# Tuning an antibody against a ribbon-helix-helix protein

The starting design was an antibody Fv set against a ribbon-helix-helix domain-containing protein from Hyphomicrobiales. Structures and outcomes here were all computed, so every verdict on binding is a prediction rather than a measurement.

Target: MTIRKRSVSIAGHRTSFSLEDPFLEELKNLADRRGVSFAALVRTIDAKRPPDTNLSSALRLTVLDDLKARCNAATENATSVPGDAPSQPSGSRSGTSPSS

Starting design: VH: EVKLHQSGAELVNPGASVKISCKAPGYTFTDYYMEWVKQRPGHGLEWIGEILLSVGSTNYNEKFKDKATFTADTSSNTAYMQLSSLTSDDSAVYYCAKGDFRYWGQGTTVTVSS VL: DIELTQSPSSMYASLGERVTITCKASQDIEKDLNWFQQKPGKSPKTLIYHAKKLMDGVPSRFSGSGSGQDYSLIISSLEFEDMGIYYCLQDYSLPYTFGGGTKLELK

Computed backbone of the complex, before any changes:
Amino acid sequence: MTIRKRSVSIAGHRTSFSLEDPFLEELKNLADRRGVSFAALVRTIDAKRPPDTNLSSALRLTVLDDLKARCNAATENATSVPGDAPSQPSGSRSGTSPSS
Amino acid sequence: EVKLHQSGAELVNPGASVKISCKAPGYTFTDYYMEWVKQRPGHGLEWIGEILLSVGSTNYNEKFKDKATFTADTSSNTAYMQLSSLTSDDSAVYYCAKGDFRYWGQGTTVTVSS
Amino acid sequence: DIELTQSPSSMYASLGERVTITCKASQDIEKDLNWFQQKPGKSPKTLIYHAKKLMDGVPSRFSGSGSGQDYSLIISSLEFEDMGIYYCLQDYSLPYTFGGGTKLELK
């Protein structure tokens, strides 16, 4: 199991986290599905995390929640069992901006 | 497709300020950064900084910290960059971009005259 | 700040040729390297992220390679529509930094 230390700049300060490669890969895939950079995803998760949860933990929990939502959606297609509501992975929305 | 629309070209005097707008289509910016980029002929691309529209958090490239100021109006899905104390070095095309540069505005040309 | 050095600064190539553009980082950036294309008068377009991963809708003739400090963009068989300027970008740490660009012209 390989852990990589990474850093991003948040509110003008460098912030570090450590992740195992499988979690890092899943977060990069999640960023891609959401149409955002990995660094932007990390900064967003950090900005919204509970105060008693460190960044590395918040990142792992985000991966876990995403996988559970995707797994739960697959289970509902095969057999209906009450569980967590699927996350809505809506990154693409066809919409005309009212500003034009 | 996401299209970012920037305000039009600016011709301004040295020492003045200019404010460039960047409007996104009518979906939420809550979890996305808007990036700002400078491109001068022959100088490539320079990252100016970014703003998280949902909460107004900013990160600036230190080179531009005293030059650029970011603001946002989430009700209109519009981000702004103000450039102050303009000099000839500020003459460039300025881009906004979303999602670590996956979606780009058309660019705003700023020309600082004498 | 992490410096990205692109080579060459410009080049000519023929249709069907294999084209390689390089980007060297001033430190190990752990494959956090992206490639962008910019055509004249147009906004840049992302081709590759994380050194090797192709963006949706980008032709398979584009590929990326590298690790550590040394990265390459490869066009296996050049098409007319591939003319333009190519940039690398590191997303390892802020500030984000770009390479100086490589102008690709038809021979």

H: and L: mark the antibody's heavy and light chains, each numbered sequentially, and unprefixed residues belong to the target.

The heavy chain lay along a target helix and the loop before it. H:Asp31 and H:Glu50 formed salt bridges with Lys48 and Arg43, H:Tyr33 rested against Arg43, and H:Asp100 against Ser37. The light chain reached a strand carrying Arg6 and Ser9. Each variant was built on the best design so far, called the template.

## L:Tyr49Asn/L:Asp91Ile

Predicted binding for L:Tyr49Asn/L:Asp91Ile was weaker than for the starting design. Framework residue L:Tyr49 had made no consistent target contact, and L:Asp91, in CDR-L3, had only grazed Ala39. The variant could not be placed reliably on the target, and neither mutation could be blamed individually.

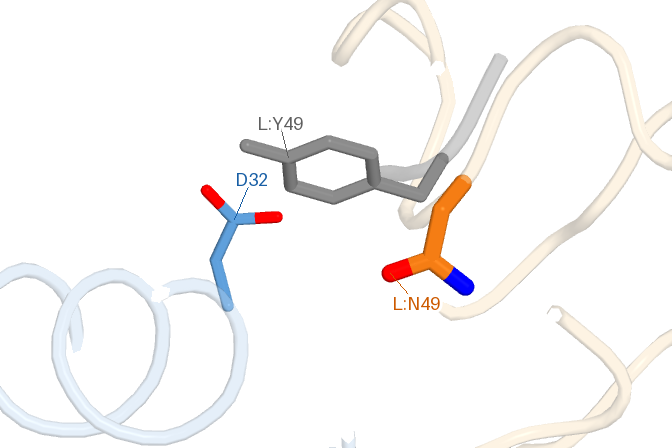
L:Tyr49Asn overlaid on the earlier pose near target Asp32, with the old side chain gray, the new one orange and target residues blue. Here and below, any dashes link polar atoms that lie close in one sampled model; a bond that most other predictions lack is treated as absent in the text.

## L:Asp91Val

Introducing L:Asp91Val alone was predicted to improve binding greatly. The pose shifted, and where aspartate had brushed Ala39, valine packed against Ser37 and hydrogen-bonded to it through its own backbone. L:Asp32 also reached Ser37, and H:Arg102 bonded to the Arg34 backbone, while H:Asn59 lost its bond to Ala11.

A small, uncharged side chain may have been easier to bury beside this loop. The earlier isoleucine variant did not settle whether size mattered, since it carried another mutation. L:Asp91Val became the template.

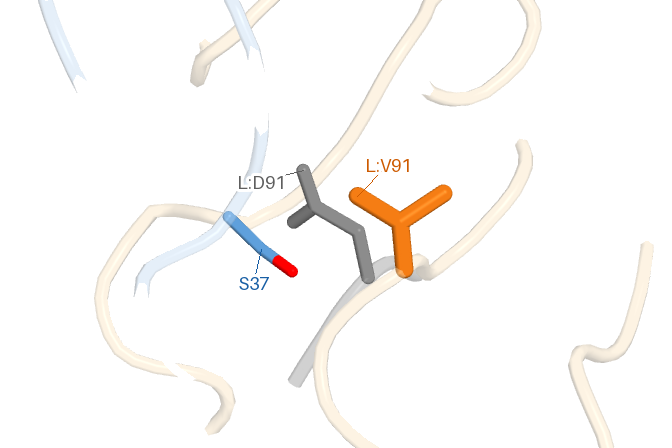
L:Asp91Val beside Ser37, with the old binder overlaid on the new pose.

## H:Glu50Trp

In the modelled complex, H:Glu50Trp bound far less favorably than the template. The CDR-H2 glutamate had paired with Arg43, and with tryptophan no dependable pose emerged. Replacing the arginine's charge partner with a bulky neutral ring probably cost both attraction and fit.

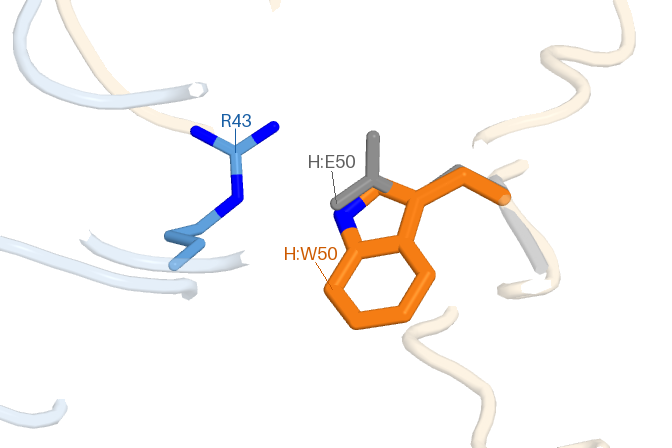
H:Glu50Trp near Arg43, overlaid on the earlier pose.

## H:Tyr33Phe/H:Gly99Asn

With H:Tyr33Phe/H:Gly99Asn, the binder was expected to engage the target more readily. In CDR-H1, H:Phe33 kept the tyrosine's packing on Arg43 and added Thr44, perhaps because the ring fitted the helix better without its hydroxyl. H:Asn99 in CDR-H3, like the glycine, only skimmed Gly35 and Val36, and H:Asn59 regained its bond to Ala11. The credit could not be divided, and both mutations entered the template.

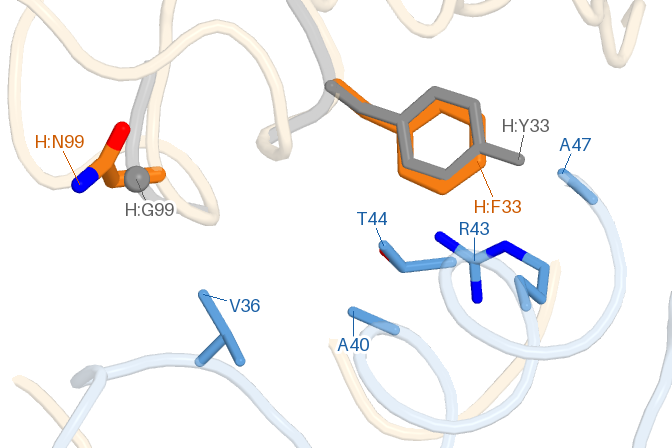
H:Tyr33Phe/H:Gly99Asn with Val36, Arg43 and Thr44.

## H:Asp100Ser

H:Asp100Ser was probably indistinguishable from the template in predicted binding. In CDR-H3, aspartate had packed on Val36 and hydrogen-bonded to both the backbone and side chain of Ser37. Serine kept all but the side-chain bond, suggesting that the charge was dispensable. H:Tyr32 also lost its bond to the Arg34 backbone. The template stayed unchanged.

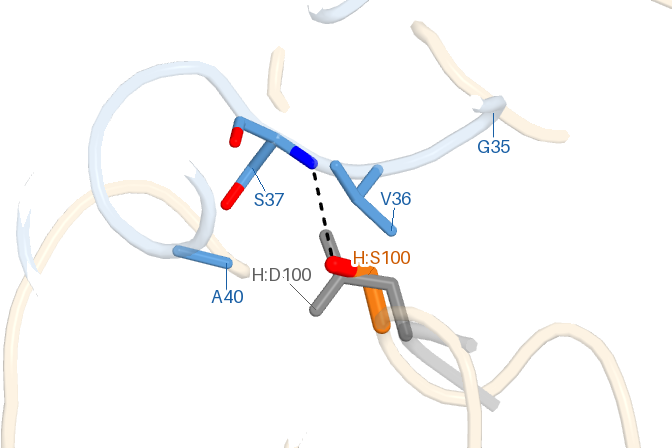
H:Asp100Ser beside Val36 and Ser37.

## H:Ser57Ala

For H:Ser57Ala, the computed affinity held steady. Both side chains at this CDR-H2 position only brushed Ala47, so the hydroxyl seemed to contribute little. H:Val55 gained packing on Lys48 while H:Asn59 lost its Ala11 bond. The serine was retained.

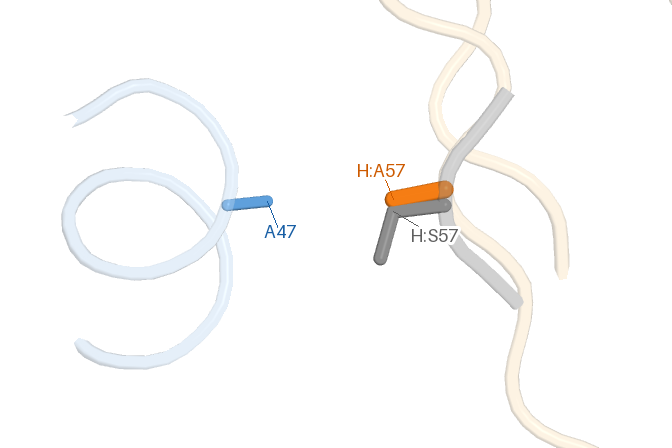
H:Ser57Ala near Ala47.

## L:Tyr96Asp

Predicted binding strength for L:Tyr96Asp was higher than for the template. The CDR-L3 tyrosine had hydrogen-bonded to Arg43, whereas aspartate made no lasting target contact. H:Tyr32 also stopped packing on Arg34, and H:Asn59 lost its Ala11 bond.

These contacts did not explain the gain. Extra negative charge near Arg43 might have helped, though no new salt bridge appeared. The mutation joined the template.

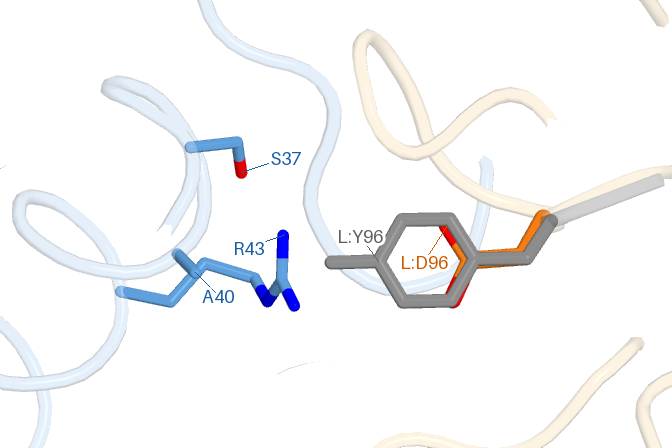
L:Tyr96Asp with Ser37, Ala40 and Arg43.

## L:Leu94Tyr

Introducing L:Leu94Tyr was predicted to weaken binding sharply. The CDR-L3 leucine had packed against Ile10 on the strand and Arg43 on the helix. The variant had no trustworthy pose, possibly because the longer, rigid ring could not fit between them.

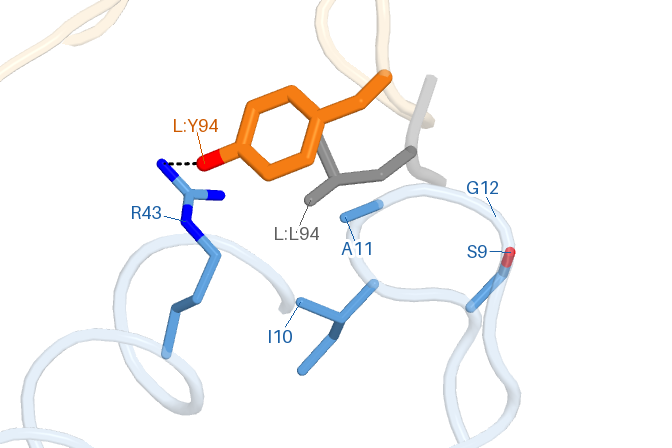
L:Leu94Tyr with Ser9, Ile10 and Arg43.

## H:Ser57Ala on the updated template

Modelled alongside L:Asp96, H:Ser57Ala bound about as favorably as the template. Alanine again made only glancing contact with Ala47, as expected at the interface's edge, and was not kept.

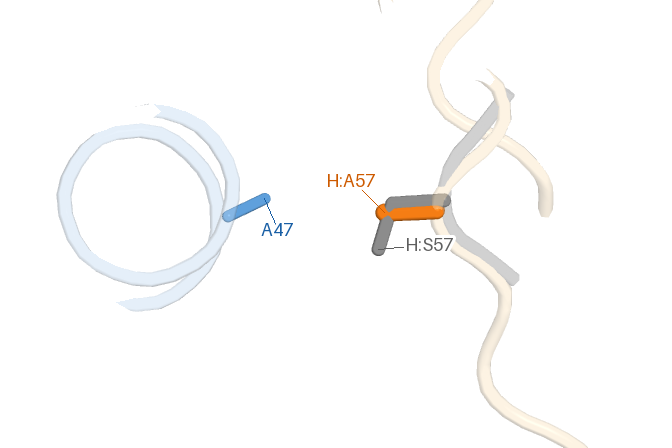
H:Ser57Ala beside Ala47.

## H:Tyr32Phe/H:Asp100Ser

With H:Tyr32Phe/H:Asp100Ser, the binder was expected to bind much as before. In CDR-H1, H:Tyr32 had packed on Val36 and bonded to the Arg34 backbone, but phenylalanine, lacking the hydroxyl, held neither contact. H:Ser100 retained Val36 and the Ser37 backbone. H:Asn99 picked up a bond to the Arg34 backbone as H:Arg102 lost one, hinting that this site could swap partners. Neither mutation was adopted.

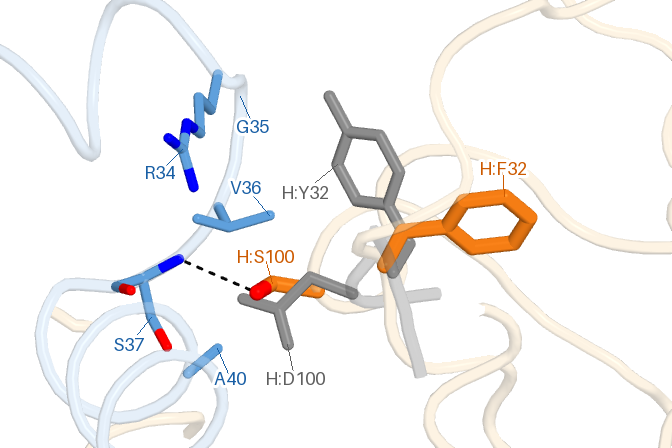
H:Tyr32Phe/H:Asp100Ser with Arg34, Val36 and Ser37.

## H:Phe33Val

H:Phe33Val was probably much looser than the template, by prediction. Phenylalanine had covered Arg43 and Thr44, while the shorter valine hardly reached Thr44. H:Leu52 lost Lys48, and H:Arg102 its Arg34 bond. New contacts with Ser9, Ala11 and Ser37 apparently could not replace the ring's broad packing on the helix.

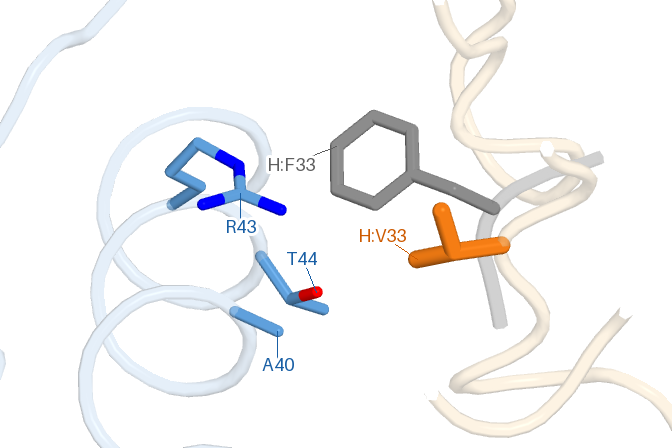
H:Phe33Val with Ala40, Arg43 and Thr44.

## H:Asp100Ser on the updated template

For H:Asp100Ser alone, the computed affinity again stayed level. Serine preserved the Val36 packing and the bond to Ser37's backbone, though H:Arg102 lost its Arg34 bond and L:Asp32 its Ser37 contact. A small polar residue seemed sufficient, but the aspartate remained.

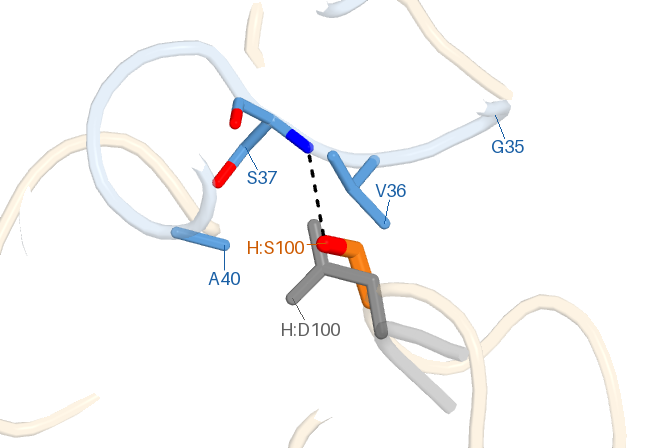
H:Asp100Ser with Gly35, Val36 and Ser37.

## H:Phe33Gln

Predicted binding strength for H:Phe33Gln was lower than for the template. Glutamine hydrogen-bonded to Thr44 but gave up the ring's packing on it and Arg43. H:Tyr32 switched from the backbone of Arg34 to its side chain, and H:Arg102 lost its bond to that backbone. Together with valine, this suggested that a broad aromatic face suited the spot best.

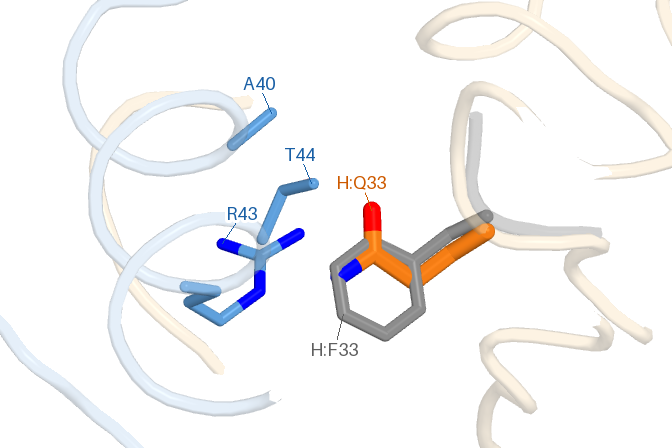
H:Phe33Gln with Ala40, Arg43 and Thr44.

## H:Asp100Leu

Introducing H:Asp100Leu was predicted to weaken binding. Leucine packed against Val36, Ser37 and Ala40 but made neither of aspartate's hydrogen bonds, and L:Val91 lost its packing on Ser37. Since serine had been tolerated, the likely costs were the missing backbone bond and the extra bulk.

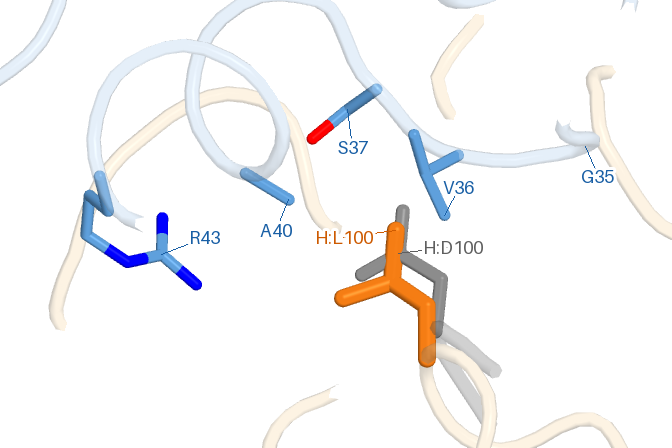
H:Asp100Leu with Val36, Ser37 and Ala40.

## L:Leu94Trp

In the modelled complex, L:Leu94Trp bound far less favorably than the template. Tryptophan lay against Ser9, Ala11 and Gly12, abandoning leucine's contacts with Ile10 and Arg43. H:Glu35 gained a salt bridge to Arg43, and H:Tyr32 traded its Arg34 bond for packing on Thr44. Like tyrosine, tryptophan seemed too large for leucine's niche.

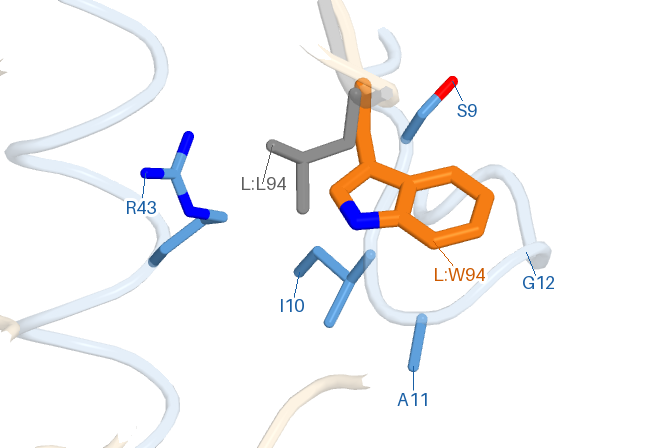
L:Leu94Trp with Ser9, Ile10, Ala11, Gly12 and Arg43.

## What the target wants

The best design carried H:Tyr33Phe/H:Gly99Asn/L:Asp91Val/L:Tyr96Asp. It was predicted to bind far better than the start, with moderate confidence in its interface.

Final design: VH: EVKLHQSGAELVNPGASVKISCKAPGYTFTDYFMEWVKQRPGHGLEWIGEILLSVGSTNYNEKFKDKATFTADTSSNTAYMQLSSLTSDDSAVYYCAKNDFRYWGQGTTVTVSS VL: DIELTQSPSSMYASLGERVTITCKASQDIEKDLNWFQQKPGKSPKTLIYHAKKLMDGVPSRFSGSGSGQDYSLIISSLEFEDMGIYYCLQVYSLPDTFGGGTKLELK

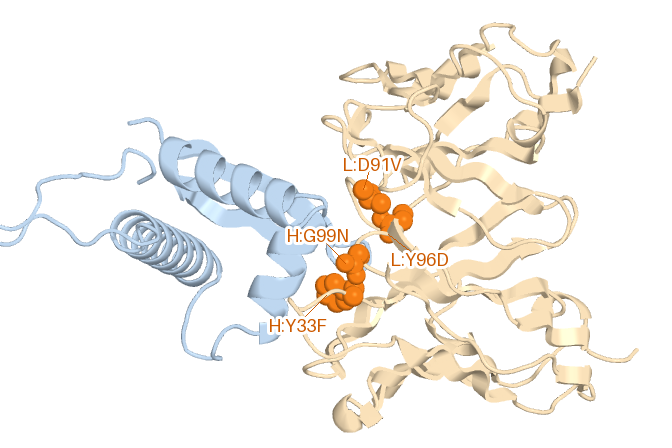
The final complex, with the target pale blue, the binder pale orange and side chains that differ from the start as orange spheres.

The predictions favor surrounding Arg43 with an acidic residue at H:50, an aromatic ring at H:33 that also covers Thr44, and leucine at L:94 reaching across to Ile10. Around Ser37, they favor a compact nonpolar residue at L:91 and a small hydrogen-bonding one at H:100. They prefer aspartate to tyrosine at L:96, for unclear reasons, and tolerate serine or alanine at H:57. Salt bridges from H:Asp31 to Lys48, L:Glu30 to Arg6 and Lys28, and L:Lys53 to target Asp32 complete the modelled interface, although none was tested by mutation.

The changes to avoid, by these predictions, are large rings at L:94, tryptophan at H:50, leucine at H:100 and loss of the ring at H:33.